Client: The target is a DNA-binding response regulator from Pseudomonadota, possibly just one domain of it.

Target sequence: MPDRNQANLLTVYLLEHVNAIRTRQLGLLGRMAGIRVAGSGASATTELAGLMRHRPDVVLISLGTGYAHALQEVRTLRSMLPDTIVIVLADNLGPPLRRACLKAGGSYCFDKTLELDALRLVMAGLAATSRP

Starting minibinder: MSKEEKTDKMGLIAMAFLIINLQNGQISVDEAIKIIKEIIEVPSGVKKPVKKVEKILSKASKSENPEKVLNEAYELVKKAIKKFDKKVKNQ

Here is the predicted structure of the unmutated complex.
Amino acid sequence: MPDRNQANLLTVYLLEHVNAIRTRQLGLLGRMAGIRVAGSGASATTELAGLMRHRPDVVLISLGTGYAHALQEVRTLRSMLPDTIVIVLADNLGPPLRRACLKAGGSYCFDKTLELDALRLVMAGLAATSRP
Amino acid sequence: MSKEEKTDKMGLIAMAFLIINLQNGQISVDEAIKIIKEIIEVPSGVKKPVKKVEKILSKASKSENPEKVLNEAYELVKKAIKKFDKKVKNQ
Repeated sequence: MPDRNQANLLTVYLLEHVNAIRTRQLGLLGRMAGIRVAGSGASATTELAGLMRHRPDVVLISLGTGYAHALQEVRTLRSMLPDTIVIVLADNLGPPLRRACLKAGGSYCFDKTLELDALRLVMAGLAATSRP
Repeated sequence: MSKEEKTDKMGLIAMAFLIINLQNGQISVDEAIKIIKEIIEVPSGVKKPVKKVEKILSKASKSENPEKVLNEAYELVKKAIKKFDKKVKNQ
């Protein structure tokens, strides 16, 4: 089996409350070159210690139906991990929610279903460069 | 800011967020204590405030005024963050 000779893999932490969706997203991430999943879990709240321990390059955070709480988690991630890129994934991502995600500190905001190609492009670009 | 100082601030922000989740009913006291014990195991210079918060929160489930106990814990963390921010600005 191939030795992982990419010492500077982009580390990613995945936050998604729905188990089936999280499993599918882990599979997607596992097929992306230059990426290593450092951890995953339901929410920033449940994963606080893992996030502190791993200090990932990127956090992918899926919003649920409670936008206010989810956006509070984005703000917390930005404060807690100022060097980490936060990418927000949501269903039904219209302009007001997009603005709210970016205002909370998300670097990128993608529709969880309709914008997977854009997500892949951003992830590939981040993986291709040295961590800033 | 040093790597240790960044870890210290991470821990304090995490504690403040946990207390907010408790106050809003997003997690239980038992869930919060479990998470705090995991945070304590991450090396940092802020273990003393984190352990104080754990002790205060352990009283909340048995208190006749749990809201007051939670507010006490939050004020402790806020003071710790303010001290940290002031220290960084004076560097």

How does this design sit?

Consultant: The structures and all effects on binding come from a model, with no experiment behind them. Two binder helices lie against a mostly helical patch of the target. On the first, Met10, Ile13, Ala14, Phe17 and Leu18 cover a surface that includes target Leu48, Met52, Thr76 and Met80. The second adds Ile35, Ile39 and Val42, spanning target Thr45 to Met52. At one end, binder Lys3 and Thr7 hydrogen-bond to target Arg55, and Lys6 forms a salt bridge with target Asp83. At the other, binder loop residues Gln26 and Ile27 meet target His69 and Thr45, respectively.

Client: What does the mutation I39G do?

Consultant: Computed binding goes down sharply. In the starting design, our incumbent, Ile39 rests against target Leu48, Ala49 and Met52. With glycine, the binder has no reliable placement. Removing the side chain probably leaves a hole in the hydrophobic contact, and glycine may also loosen the helix.

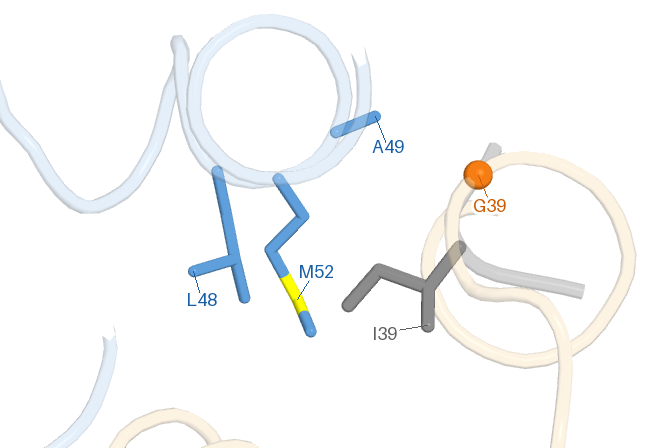
I39G beside target Leu48, Ala49 and Met52, with the old side chain gray, the new one orange and target residues blue. Each close-up shows one of several predicted models, with close polar atoms joined by dashes; the text counts only contacts that most of the models share.

Client: And E38F, next door?

Consultant: It is predicted to be very damaging. Binder Glu38 only grazes target Thr46, Ala49 and Arg53, yet the phenylalanine candidate yields no trustworthy complex. Such light contacts don't explain the loss, though a rigid ring may be hard to accommodate there.

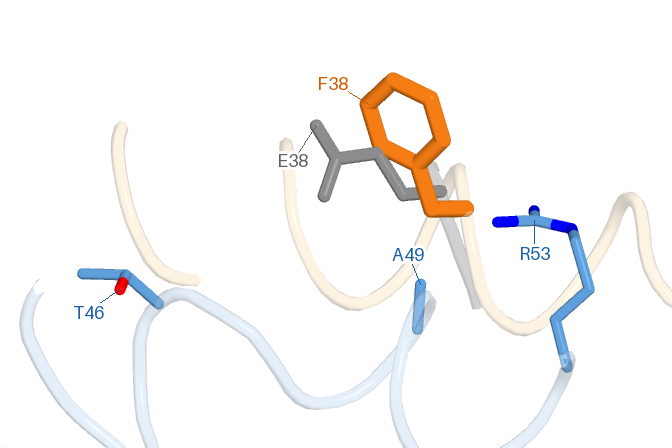
E38F laid onto the earlier design's pose, near target Thr46, Ala49 and Arg53.

Client: How about K6F in the first helix?

Consultant: It is predicted to be tolerated, with no real gain. The salt bridge to target Asp83 gives way to a ring lying against target Arg55, Leu81 and Pro82. Either the packing compensates or the bridge contributes little. The incumbent keeps lysine.

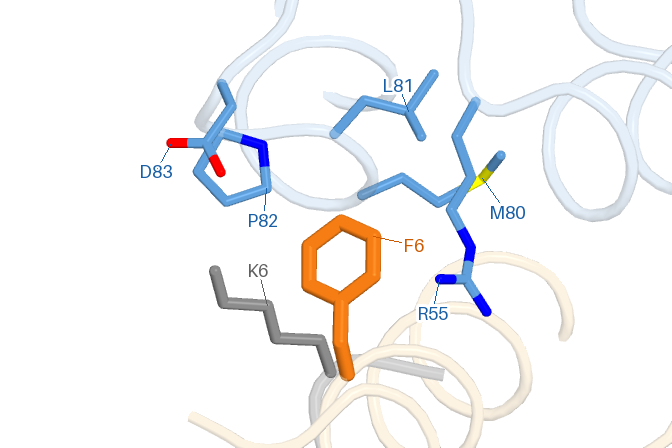
K6F with target Arg55, Met80, Leu81, Pro82 and Asp83.

Client: What happens with M10W?

Consultant: The modelled interaction gets weaker. Binder Met10 nestles among target Met52, Arg55, Met80 and Leu81. Tryptophan reaches target Leu51 but leaves Arg55, and the backbone hydrogen bond between binder Lys3 and that arginine disappears. Binder Thr7 gains contact with target Met52, and Gln26 a hydrogen bond to target His69, but these don't make up the difference. The bulky ring seems to shift the binder where flexible methionine fits, so Met10 stays.

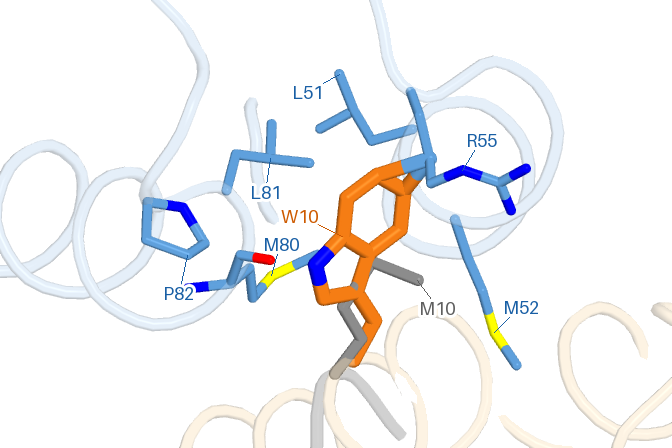
M10W among target Leu51, Met52, Arg55, Met80, Leu81 and Pro82.

Client: What about V42L in the second helix?

Consultant: That is predicted to boost binding, and the candidate becomes the incumbent. Valine touches target Ala49 and Met52, whereas leucine lies against Met52 and Arg53, although binder Ile39 loses touch with target Leu48. Leucine's longer reach and greater preference for helices are plausible reasons for the gain.

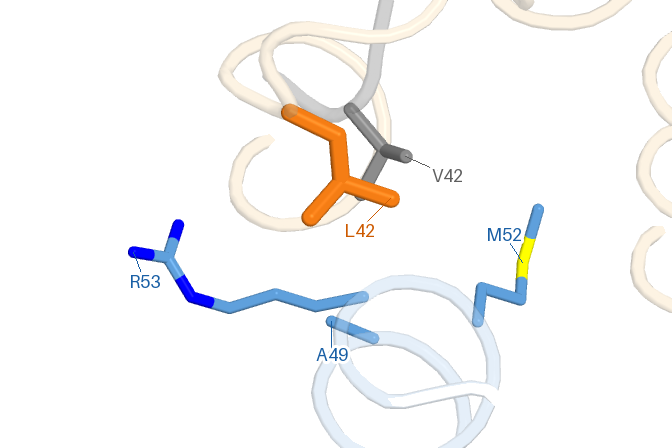
V42L with target Ala49, Met52 and Arg53.

Client: With Leu42 in place, what does F17H do?

Consultant: Computed binding goes up. In the incumbent, Phe17 contacts target Thr45, Leu48, Glu73 and Thr76. Histidine gives up Leu48 but stays against the others and hydrogen-bonds to both threonines. This patch is fairly polar, so a ring that can pair with hydroxyl groups probably suits it better. His17 is carried forward, even though binder Lys6 loses its salt bridge to target Asp83.

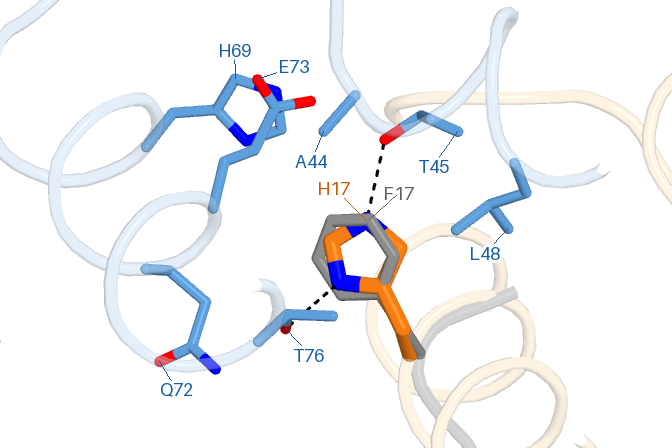
F17H with target Ala44, Thr45, Leu48, His69, Gln72, Glu73 and Thr76.

Client: How does I39W fare?

Consultant: The modelled interaction gets much weaker. Binder Ile39 now sits against target Ala49 and Met52, and tryptophan leaves the complex without a dependable arrangement. Taken with the glycine result, this suggests a space that needs filling but has room only for a medium-sized side chain.

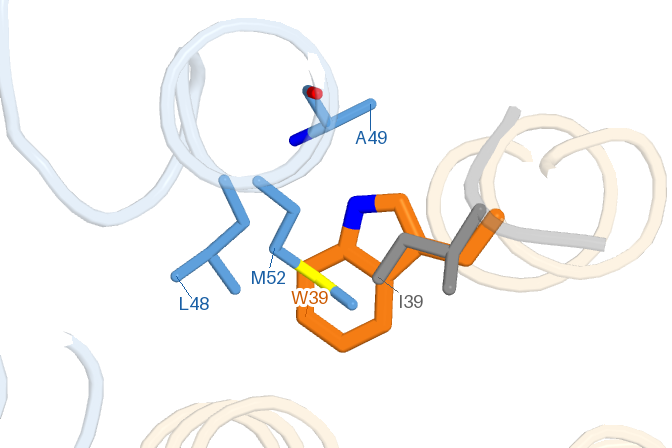
I39W laid onto the earlier design's pose, near target Leu48, Ala49 and Met52.

Client: And K6Q?

Consultant: Computed binding holds level, so the incumbent stands. Binder Lys6 has no lasting target contact at this stage, and glutamine merely brushes target Arg55. Little is lost or added.

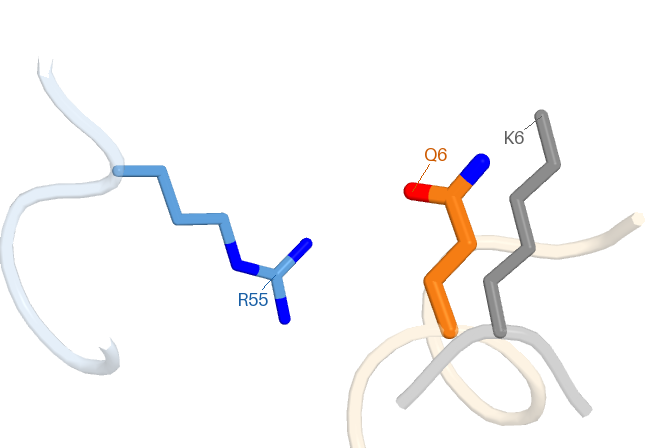
K6Q near target Arg55.

Client: What about P43V, in the loop after the second helix?

Consultant: It is predicted to be advantageous and gives a new incumbent. Proline has no consistent contact, and valine only skims target Met52, so the effect is probably indirect. Replacing proline frees the backbone, which may let the binder settle differently. Binder Lys3 makes its backbone hydrogen bond to target Arg55, His17 reaches target Leu48, and Glu38 settles against target Ala49. Meanwhile, binder Ile35, Ile39 and Leu42 lose their respective contacts with target Thr45, Ala49 and Arg53.

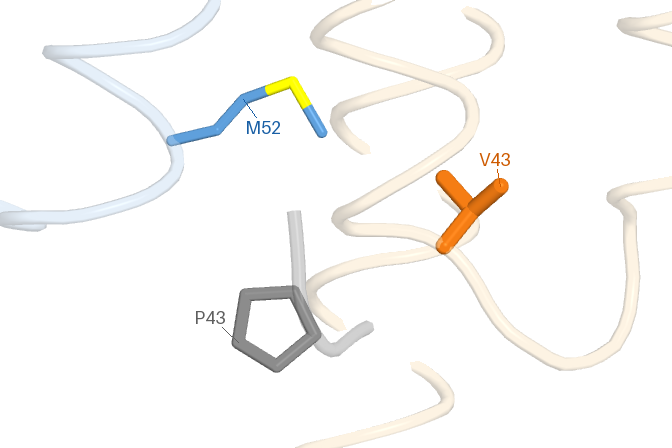
P43V near target Met52, with the old binder laid onto the new pose.

Client: What does K6Q do in this background?

Consultant: The modelled interaction is essentially unchanged. Lysine is on the fringe of target Arg55 and Asp83, while glutamine hydrogen-bonds to Arg55. An exposed bond like this competes with water, which may be why it adds so little. Lys6 remains.

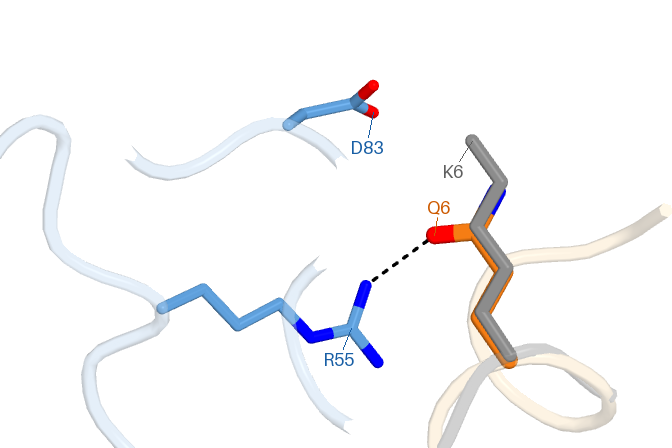
K6Q with target Arg55 and Asp83.

Client: And Q26G, in the loop between the helices?

Consultant: That is predicted to be tolerated, though it isn't adopted. Binder Gln26 leans on target His69, and glycine gives up that contact, suggesting that it carries little weight.

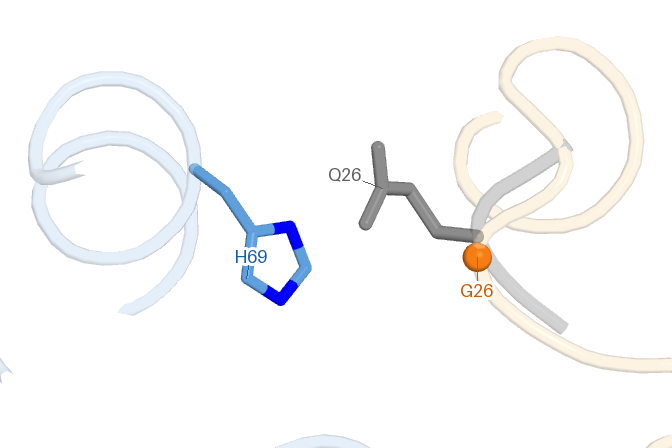
Q26G near target His69.

Client: How about K3R?

Consultant: Computed binding stays about where it is. The hydrogen bond to target Arg55 survives, as one involving the backbone can. The new arginine also lies against Arg55, but brings like charges together, so packing and repulsion may cancel. The incumbent keeps Lys3.

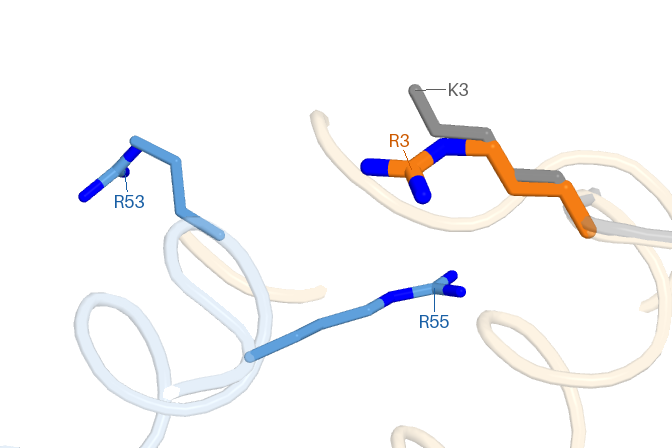
K3R with target Arg53 and Arg55.

Client: What comes of I35V?

Consultant: It is predicted to be neutral. The shorter side chain keeps isoleucine's contact with target Leu48 and adds Thr46. Elsewhere, binder Asn21 meets target Thr45 and hydrogen-bonds to target His69, and binder Leu42 regains target Arg53. The extra contacts bring no net benefit, so Ile35 stays, but either branched hydrophobic residue appears adequate.

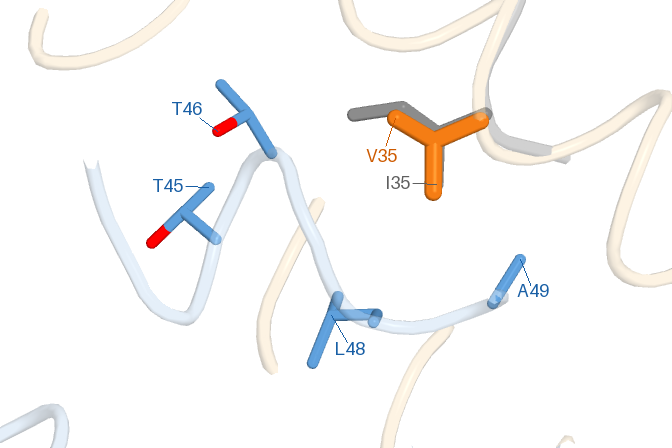
I35V with target Thr45, Thr46, Leu48 and Ala49.

Client: And I20T?

Consultant: The modelled interaction hardly moves, and the incumbent is retained. Binder Ile20 only just reaches target Gln72, and the smaller, polar threonine makes no persistent contact. The position seems peripheral.

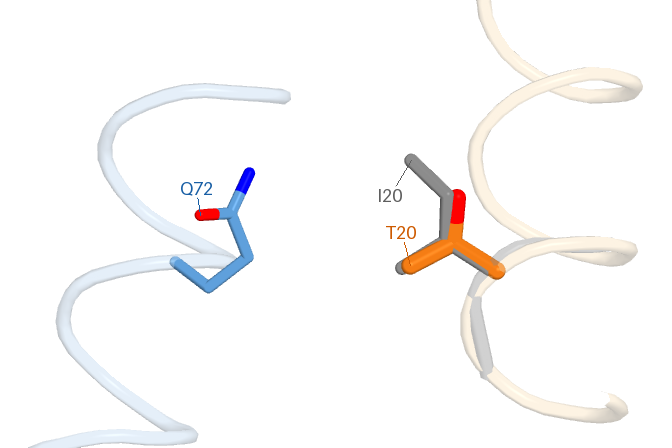
I20T near target Gln72.

Client: What does T7A do?

Consultant: Computed binding is much the same. Alanine lacks the hydroxyl group of binder Thr7 and loses the hydrogen bond to target Arg55, keeping only glancing contact with it and Met52. That bond looks dispensable, or alanine's liking for helices offsets it. Thr7 is kept.

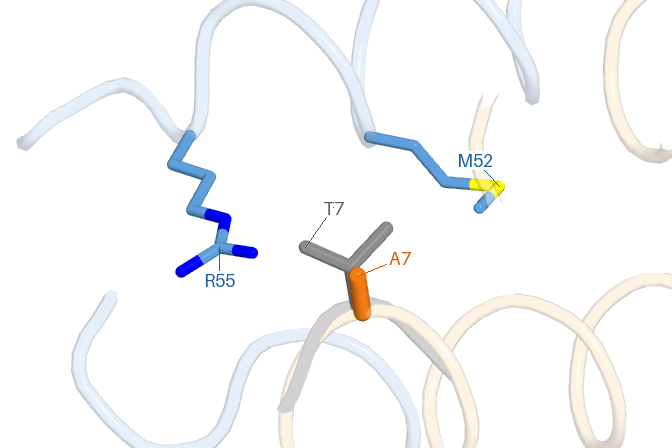
T7A with target Met52 and Arg55.

Client: What about A14F?

Consultant: It is predicted to diminish binding severely. Binder Ala14 sits directly against target Leu48, and with phenylalanine no convincing docked structure emerges. Alanine's methyl group probably lets the helix lie close, whereas a ring would wedge the surfaces apart. Alanine stays.

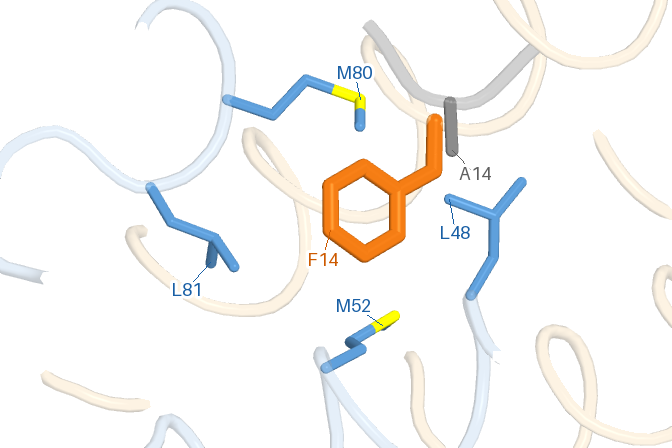
A14F with target Leu48, Met52, Met80 and Leu81.

Client: And Q26N?

Consultant: Computed binding shows no appreciable change, so the candidate is set aside. Asparagine preserves glutamine's contact with target His69 and adds a hydrogen bond to it. Since glycine does about as well, this side chain seems to matter little.

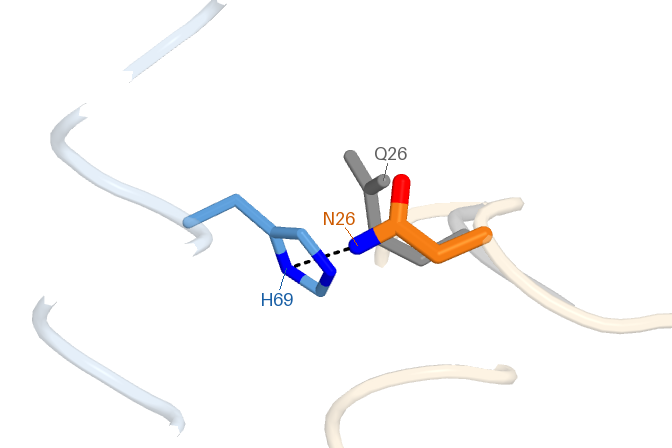
Q26N with target His69.

Client: Which design is best overall?

Consultant: The incumbent carrying V42L, F17H and P43V. Its computed binding is far stronger than the starting design's, and its interface is predicted with confidence.

Final sequence: MSKEEKTDKMGLIAMAHLIINLQNGQISVDEAIKIIKEIIELVSGVKKPVKKVEKILSKASKSENPEKVLNEAYELVKKAIKKFDKKVKNQ

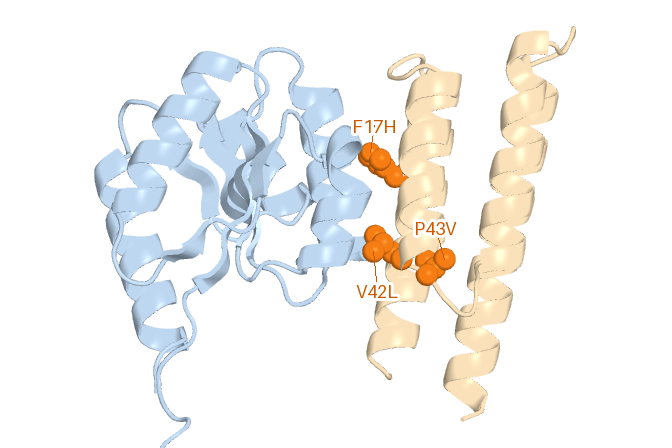
The whole final complex, with the target pale blue, the binder pale orange and side chains that differ from the start as orange spheres.

Client: So what does this target want from a binder?

Consultant: The predictions favor closely fitted hydrophobic side chains over target Leu48, Ala49, Met52 and Met80. On the binder, that means flexible methionine at 10, small alanine at 14, medium-sized isoleucine at 39 and leucine at 42, with isoleucine or valine at 35. Binder Ile13, Leu18 and Ile27 also make contact, but remain untested. At binder position 17, they favor histidine, which can hydrogen-bond to target Thr45 and Thr76, and at 43, valine over proline.

Binder positions 3, 6, 7, 20 and 26 accept the substitutions tried, and extra hydrogen bonds at the rim bring no clear predicted gain. The changes to avoid are glycine at 39 and large aromatic rings at 10, 14, 38 or 39.